Designing a minibinder for a DUF2059 protein

Our target is a DUF2059 domain-containing protein from the bacterial order Hyphomicrobiales, or possibly a single domain of it.

Here is its sequence: MSAKLTSLFVSLFLSAGTVLASSAYSQNADHTAAAKKAMAATRATDSFDLILPNSALQLKNQLSANNPDKSDEIDVIVDEEALALAVRRGDLENAAAKLFINAFSLEELKKITEFFSTEVGQKYLVATPGLARQLGKAARIWGTGIQRDLGRNSSKKLDELLKN

And here is the 64-residue binder we start from: DAERELLEVELEDHYRYLRVLRALYVQALRERGDSPHQRARIDRVEAMMEEVERKMEALREALA

In silico complex, binder last:
């Protein structure tokens, strides 16, 4: 009698563990999909598309500099290998998605996607790099003037203090 | 049966692959030379892009 009841409790715990594991897997998949949608809407990884082409060009230049008589053959080799590696872009997107699920909840990712899928959301993404450069220029101009006046005014006050 | 989210992820993966192919295509068009290698490279990238685009269209239809 006792051994049968012990076996029943162990089976119940195993069944409960299976249900919890299945639920966690489904939520993780939803979270990852939401992350990838938010990454697309925010253009978070768009610039990474240039890593492979830029690396291939840089490698061709390096190899040709060391092997000037083989430039044509080097171009063929590097261009072919770059094309073969292009399919690996998905690995980077998956790595980026893991960073997003660690930073944002499922609900937050949905809200991010919702806003940045709007016309004003996209305009914000497109406009802000140029605005950041212009704001940086304005801040440097202001900072130069402030630094000059702060230095001059402070030195004048210090000189007055040091006089009898 | 088929999970919609899995198909959407697959579509996104193909889109990211296509974007890298497009970047390689633009680079190929900007590089100097009309060698047989350069012409073959451009044609090959175009063919690869077309294949990915066909796969993406099939996925969009499955999601419709």
């Amino acid at each position: 009698m006792s051994a049968k009841l012990t076996s029943l409790f162990v089976s119940l715990f195993l069944s409960a563990g299976t249900v919890l594991a299945s639920s966690a897997y489904s939520q993780n998949a939803d979270h990852t999909a939401a992350a990838k949608k938010a990454m697309a809407a925010t253009r978070a990884t768009d610039s990474f598309d240039l890593i492979l082409p830029n690396s291939a060009l840089q490698l061709k230049n390096q190899l040709s500099a060391n092997n000037p008589d083989k430039s044509d053959e080097i171009d063929v080799i590097v261009d072919e290998e770059a094309l073969a590696l292009a399919v690996r872009r998905g690995d980077l997107e998956n790595a980026a998605a893991k960073l997003f699920i660690n930073a944002f909840s499922l609900e937050e990712l949905k809200k991010i996607t919702e806003f940045f899928s709007t016309e004003v959301g996209q305009k914000y993404l497109v406009a802000t790099p140029g605005l950041a450069r212009q704001l940086g220029k304005a801040a440097r101009i202001w900072g130069t003037g402030i630094q000059r006046d702060l230095g001059r005014n402070s030195s004048k006050k210090l000189d007055e203090l040091l006089k009898n | 049966d088929a999970e919609r989210e899995l198909l959407e992820v697959e579509l996104e993966d193909h889109y990211r692959y296509l974007r890298v192919l497009r970047a390689l295509y633009v680079q190929a068009l900007r590089e100097r030379g009309d060698s047989p290698h350069q012409r073959a490279r451009i044609d090959r990238v175009e063919a690869m892009m077309e294949e990915v685009e066909r796969k993406m269209e099939a996925l969009r239809e499955a999601l419709a």

The site is almost entirely helical. It includes the target's lysines K36, K37 and K60, the acids D46, D49, D79 and E93, and nonpolar residues such as L52, P53, L83, A86 and V87. The binder approaches with two helices and the loop between them. Every structure and outcome here is computed, with no experiment to back it up.

Each step edits the best design so far, which we call the parent. Edited positions always belong to the binder.

Step 1. We begin with L24G/H37D, which is predicted to diminish binding sharply. In the parent, L24 on the first helix nestles against the target's P53, A82 and L83, while H37 in the loop rests on target V76. The variant cannot be placed reliably. Glycine removes a hydrophobic side chain and tends to loosen helices, and aspartate brings charge to an acidic neighborhood, so either could be responsible. We keep the parent.

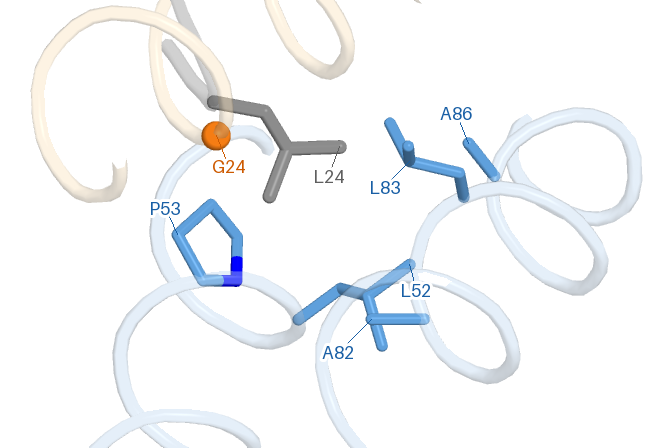
L24G near target L52, P53, A82, L83 and A86, with the old side chain in gray, the new in orange and target residues in blue, as in all the close-ups. Only one of the repeated predictions is pictured each time, with dashes for its possible hydrogen bonds; the discussion ignores those that don't recur across predictions.

Step 2. A23G, on its own, is predicted to diminish binding. The alanine's methyl group lies against target P53, which glycine only grazes. Binder R44 picks up a salt bridge to target E80, yet the design still falls behind. In this parent, that small nonpolar contact seems worth having, and the alanine stays.

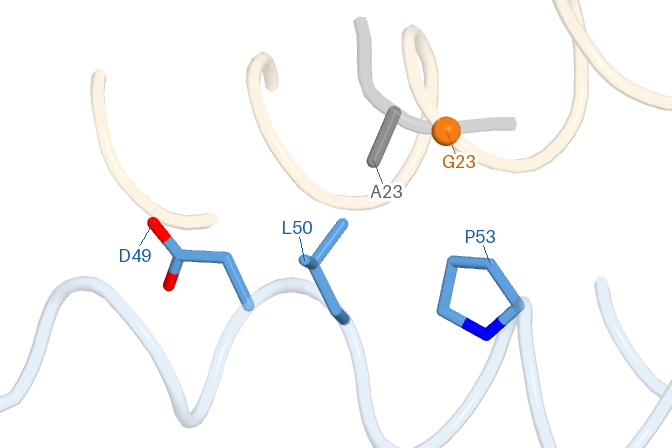
A23G beside target D49, L50 and P53.

Step 3. The pair E12K/R41P is expected to diminish binding. Lysine ends the repulsion between binder E12 and target E93, but merely brushes target A40. On the second helix, proline gives up arginine's salt bridge to target D79 and meets V76 and E80 instead, while binder R32 takes over the pairing with D79. Proline may strain the helix, though we cannot separate the two edits. Neither is kept.

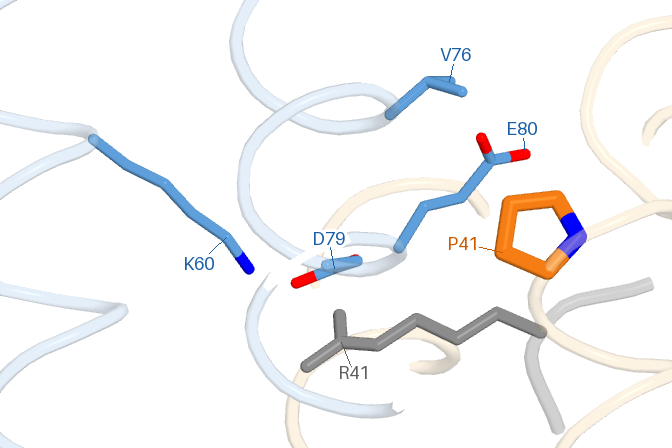
R41P with target K60, V76, D79 and E80.

Step 4. With E8S/Y17W, predicted binding stays about level. Serine loses the glutamate's salt bridge to target K37. Tryptophan covers target A86 and V87 just as tyrosine does, and binder L21 now reaches A86 too. Unless the edits offset each other, this suggests that the bridge is dispensable and that position 17 accepts another aromatic ring. The parent remains.

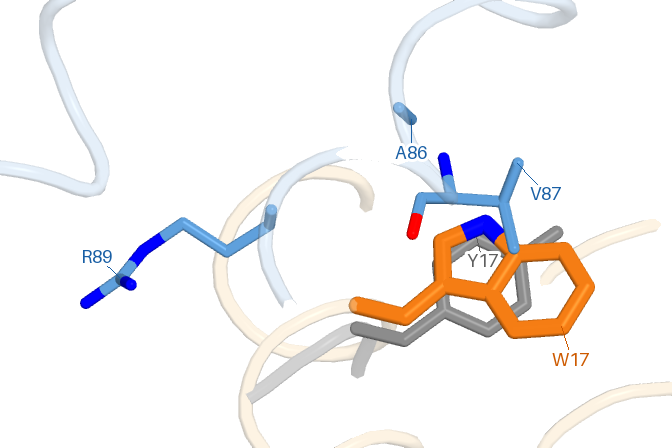
Y17W next to target A86, V87 and R89.

Step 5. Next is V9A/E12R, and it is predicted to diminish binding. Valine touches target A33 and K36, whereas the shorter alanine holds on to neither. Arginine at 12 lies along K36, placing one positive side chain beside another. Both designs with a basic residue at 12 have now fared worse, but each carries a second edit, so charge is only a suspect. We drop both edits.

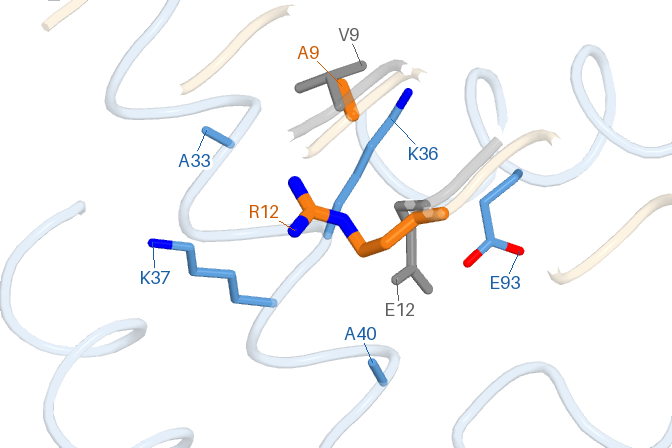
V9A/E12R among target A33, K36, K37, A40 and E93.

Step 6. E12N/H37G leaves predicted binding essentially unchanged. Neutral asparagine turns the repulsion with target E93 into a hydrogen bond, while glycine in the loop lets go of target V76. A gain may be cancelling a loss, or both may matter little. Since H37 can be removed here, suspicion for step 1 leans toward L24G, although aspartate at 37 could do harm of its own. The parent stands.

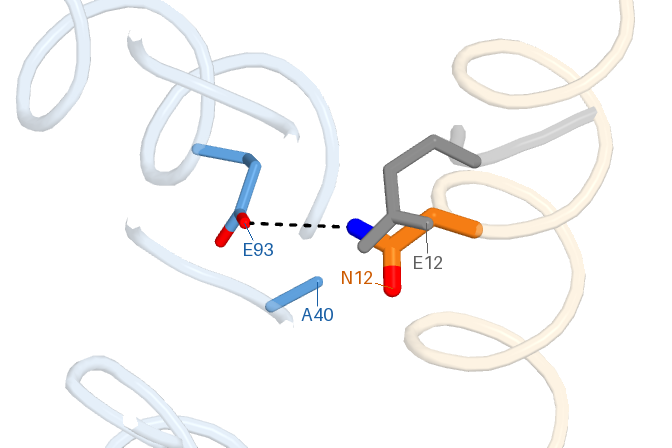
E12N with target A40 and E93.

Step 7. The single edit Y17R is predicted to diminish binding greatly. Tyrosine spreads its ring over target A86 and V87; arginine retains only V87, and binder L24 slips off target L83. These small nonpolar side chains probably favor a broad, flat cover over a flexible, charged one, particularly with the target's R89 nearby. We hold on to tyrosine.

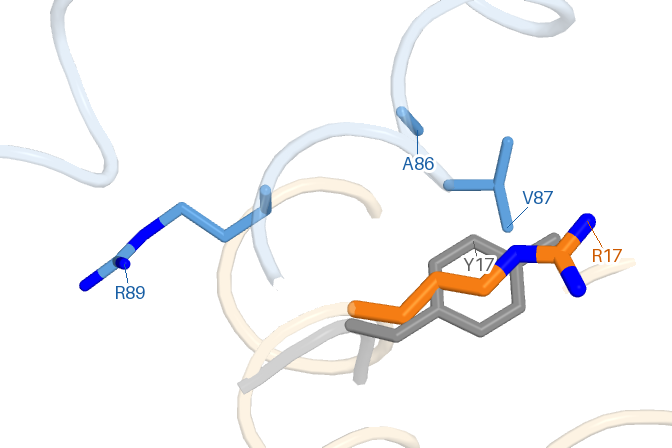
Y17R beside target A86, V87 and R89.

Step 8. For Q27E/R44M, the prediction is greatly diminished binding. Glutamine lies against target P53 and hydrogen-bonds to its backbone. Glutamate, which has no amide hydrogen to donate, loses both contacts and just skims target L57. Methionine at 44 settles against target L83, which arginine hardly reaches. Adding an acid and removing a base both make the binder more negative near the target's D79 and E80, which may explain the drop. Both are discarded.

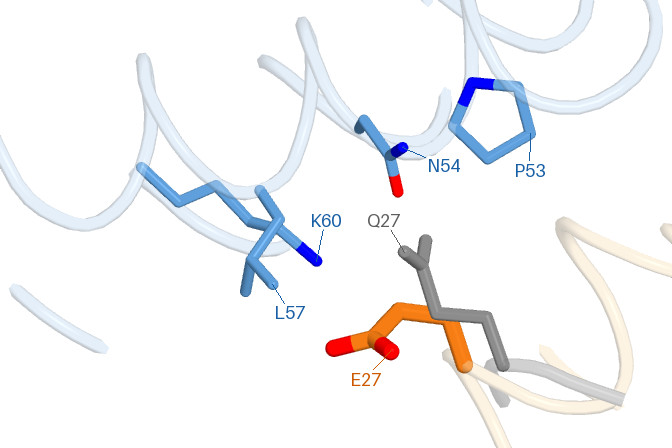
Q27E near target P53, N54, L57 and K60.

Step 9. V20H/M48I makes little difference to predicted binding. Histidine keeps valine's contacts with target D49, L52, A86 and R89, and adds a hydrogen bond to the backbone of A86. Isoleucine, like methionine, offers a nonpolar surface to target L83. Binder Q27 loses its backbone hydrogen bond here too, so that loss alone is unlikely to explain step 8. We stay with the parent.

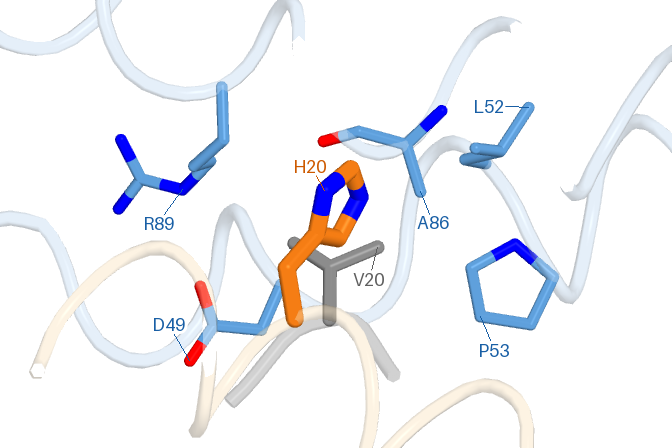
V20H surrounded by target D49, L52, P53, A86 and R89.

Step 10. Y17K is predicted to diminish binding severely. Where tyrosine covers target A86 and V87 in the parent, we have no new contacts to inspect, because no dependable arrangement of the complex emerges. As with arginine, a slender positive side chain appears to be a poor substitute for a ring on this patch. Tyrosine stays.

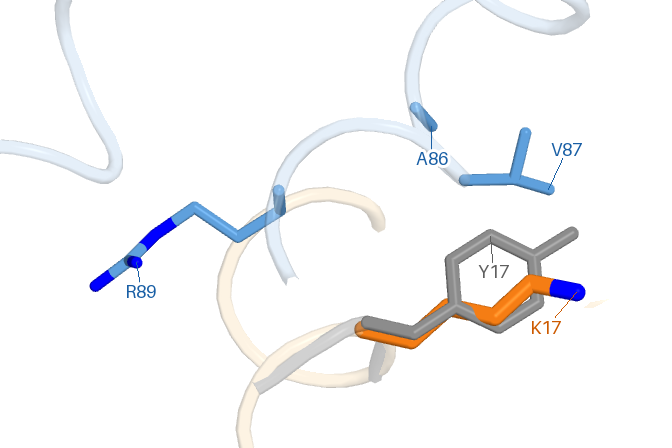
Y17K with target A86, V87 and R89.

Step 11. After R19Q, binding is expected to be much the same. Arginine forms salt bridges with target D46 and D49, whereas glutamine simply leans on D49. Those bridges look important, yet removing them costs nothing evident, perhaps because water competes well for charged groups at the edge of an interface. With no gain, the parent carries on.

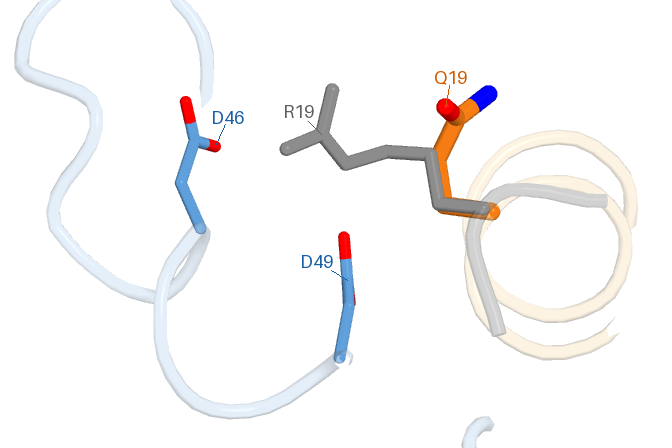
R19Q facing target D46 and D49.

Step 12. The combination V20L/A23R is predicted to diminish binding. Leucine keeps target L52, A86 and R89 but trades D49 for P53. Arginine at 23 leaves P53 for target D49 and L50, without forming a salt bridge, and binder R19 no longer lies snugly against D49. Two larger side chains a helical turn apart may crowd this stretch, and we take neither forward.

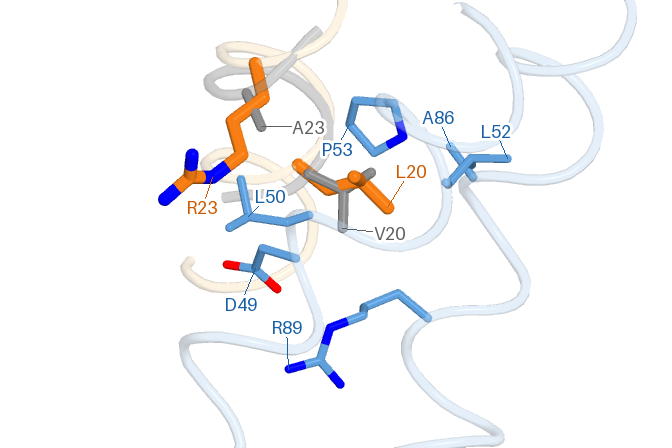
V20L/A23R with target D49, L50, L52, P53, A86 and R89.

Step 13. R16H/R41N is predicted to boost binding. R16 has salt bridges to target D46 and E93 but sits close to the positive R89; histidine simply touches E93. Likewise, R41 pairs with target D79 but lies near K60, and asparagine keeps contact with D79 without the charge. Shorter, largely neutral residues may suit these spots of mixed charge, though neither edit can claim the credit alone. The gain comes despite lost contacts between binder V9 and D13 and target K36. This becomes the parent.

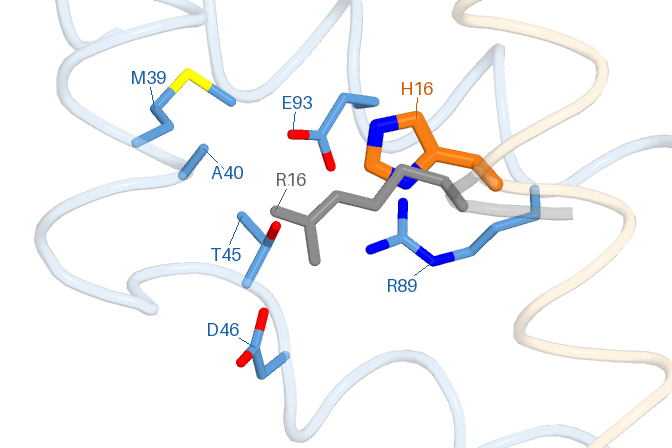
R16H amid target M39, A40, T45, D46, R89 and E93.

Step 14. On that parent, L24K/N41D is predicted to diminish binding drastically. The model finds no convincing way to seat the variant. Lysine puts a charge where leucine meets the nonpolar target residues P53, A82 and L83, and aspartate puts an acid where asparagine meets target D79. Both are plausible liabilities, and both are set aside.

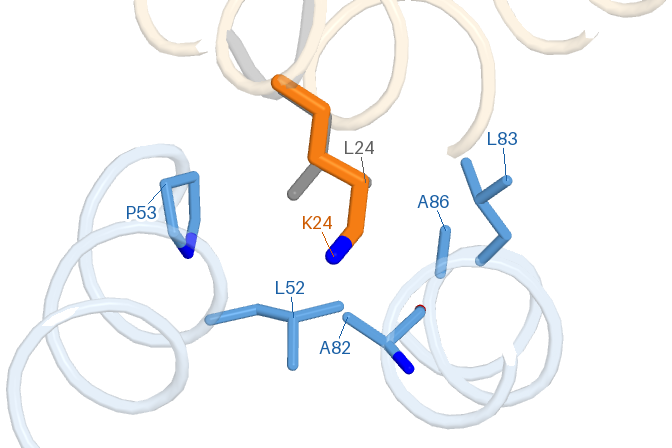
L24K, overlaid on the parent's pose, with target L52, P53, A82, L83 and A86.

Step 15. With Y17G, we see predicted binding diminish steeply. Glycine leaves nothing to cover target A86 and V87, and the complex has no trustworthy placement. No charge is added this time, which points to loss of the ring as the common problem at position 17, although glycine may also weaken the helix. The parent is unchanged.

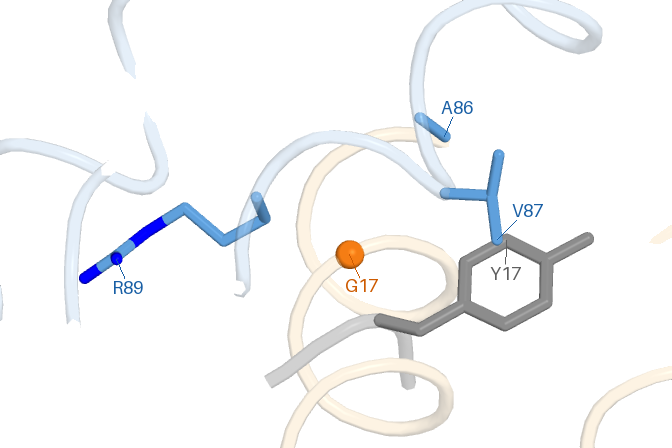
Y17G, overlaid on the parent's pose, with target A86, V87 and R89.

Step 16. Together, E5D/A23G are predicted to boost binding. In the parent, E5 only grazes the target; aspartate meets target A33 and forms a salt bridge with K37. Binder V9 regains target K36, and binder E12 pairs with target R43. Why is glycine acceptable now, unlike in step 2? In this parent A23 already has scant contact with target P53, so there may be little to lose. We cannot divide the credit, and both edits pass into the new parent.

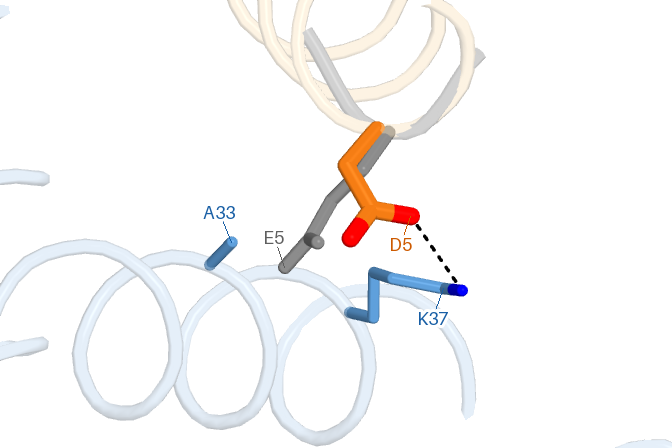
E5D near target A33 and K37, with the old binder overlaid on the new pose.

Step 17. R19K/H37M has no appreciable effect on predicted binding. Lysine still touches target D49, but lacks arginine's salt bridge to it and its hydrogen bond to the backbone of D46. Methionine rests on target V76 as histidine does, and binder Y15 loses its hold on target R43 and D46. Again, positions 19 and 37 appear forgiving. We retain the parent.

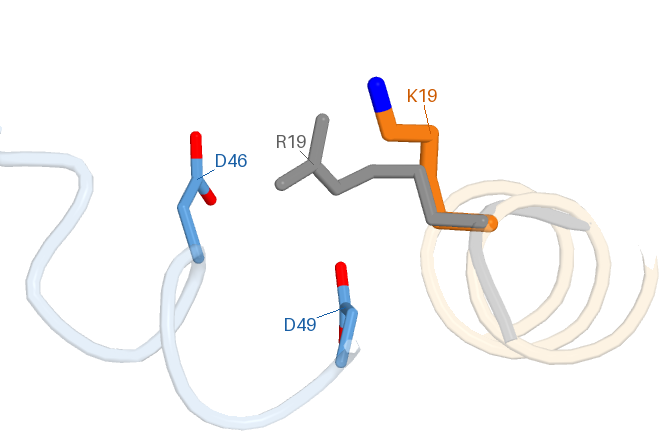
R19K beside target D46 and D49.

Step 18. A28I, a single edit, is predicted to boost binding. Alanine scarcely reaches target D79, while the larger isoleucine sits against it. Around it, binder L24 adds target L52, binder Q27 hydrogen-bonds to D79, and binder H37 reaches target D72. Isoleucine cannot pair with an acid, so it probably helps by filling space and settling its neighbors. The edit is kept.

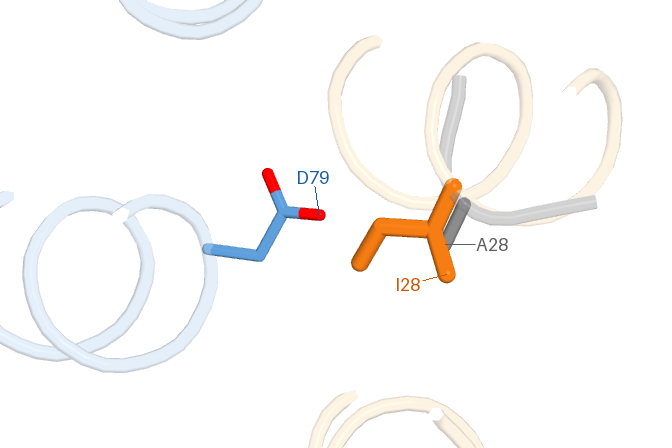
A28I next to target D79.

That gives us the best design of the run, E5D/R16H/A23G/A28I/R41N, which has a confidently modelled interface and is predicted to bind far better than the start.

Its sequence is: DAERDLLEVELEDHYHYLRVLRGLYVQILRERGDSPHQRANIDRVEAMMEEVERKMEALREALA

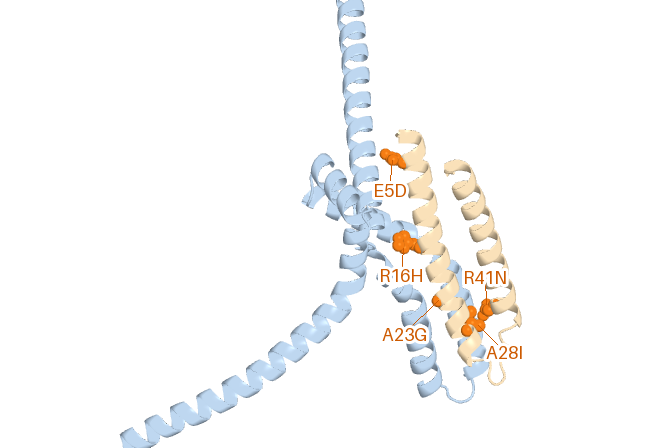
The whole final complex, with the target in pale blue, the binder in pale orange and side chains that differ from the start as orange spheres.

So what does this target want? The predictions most clearly favor an aromatic ring at binder position 17, over target A86 and V87. They also favor leucine at 24, against target L52, P53, A82 and L83, though its replacements always came with another edit. Between these anchors, valine or histidine fits at 20. Isoleucine does better than alanine at 28, and binder V45 and M48 supply nonpolar cover for target L83.

Around this core, the favored design uses compact polar side chains where target charges are mixed. Binder H16 hydrogen-bonds to target T45, D49 and R89, binder Q27 to K60 and D79, and binder N41 to the backbone of V76. Acids at binder positions 5, 8 and 12 meet target K37 and R43. Positions 19 and 37 tolerate some variety, and whether glycine suits 23 appears to depend on the rest of the design.

The predictions argue against arginine, lysine or glycine at 17. On the weaker evidence of paired edits, they also discourage glycine or lysine at 24, a positive charge at 12, enlarging 20 and 23 together, proline at 41, and new acids at 27, 37 or 41, near the target's acidic stretch around D79.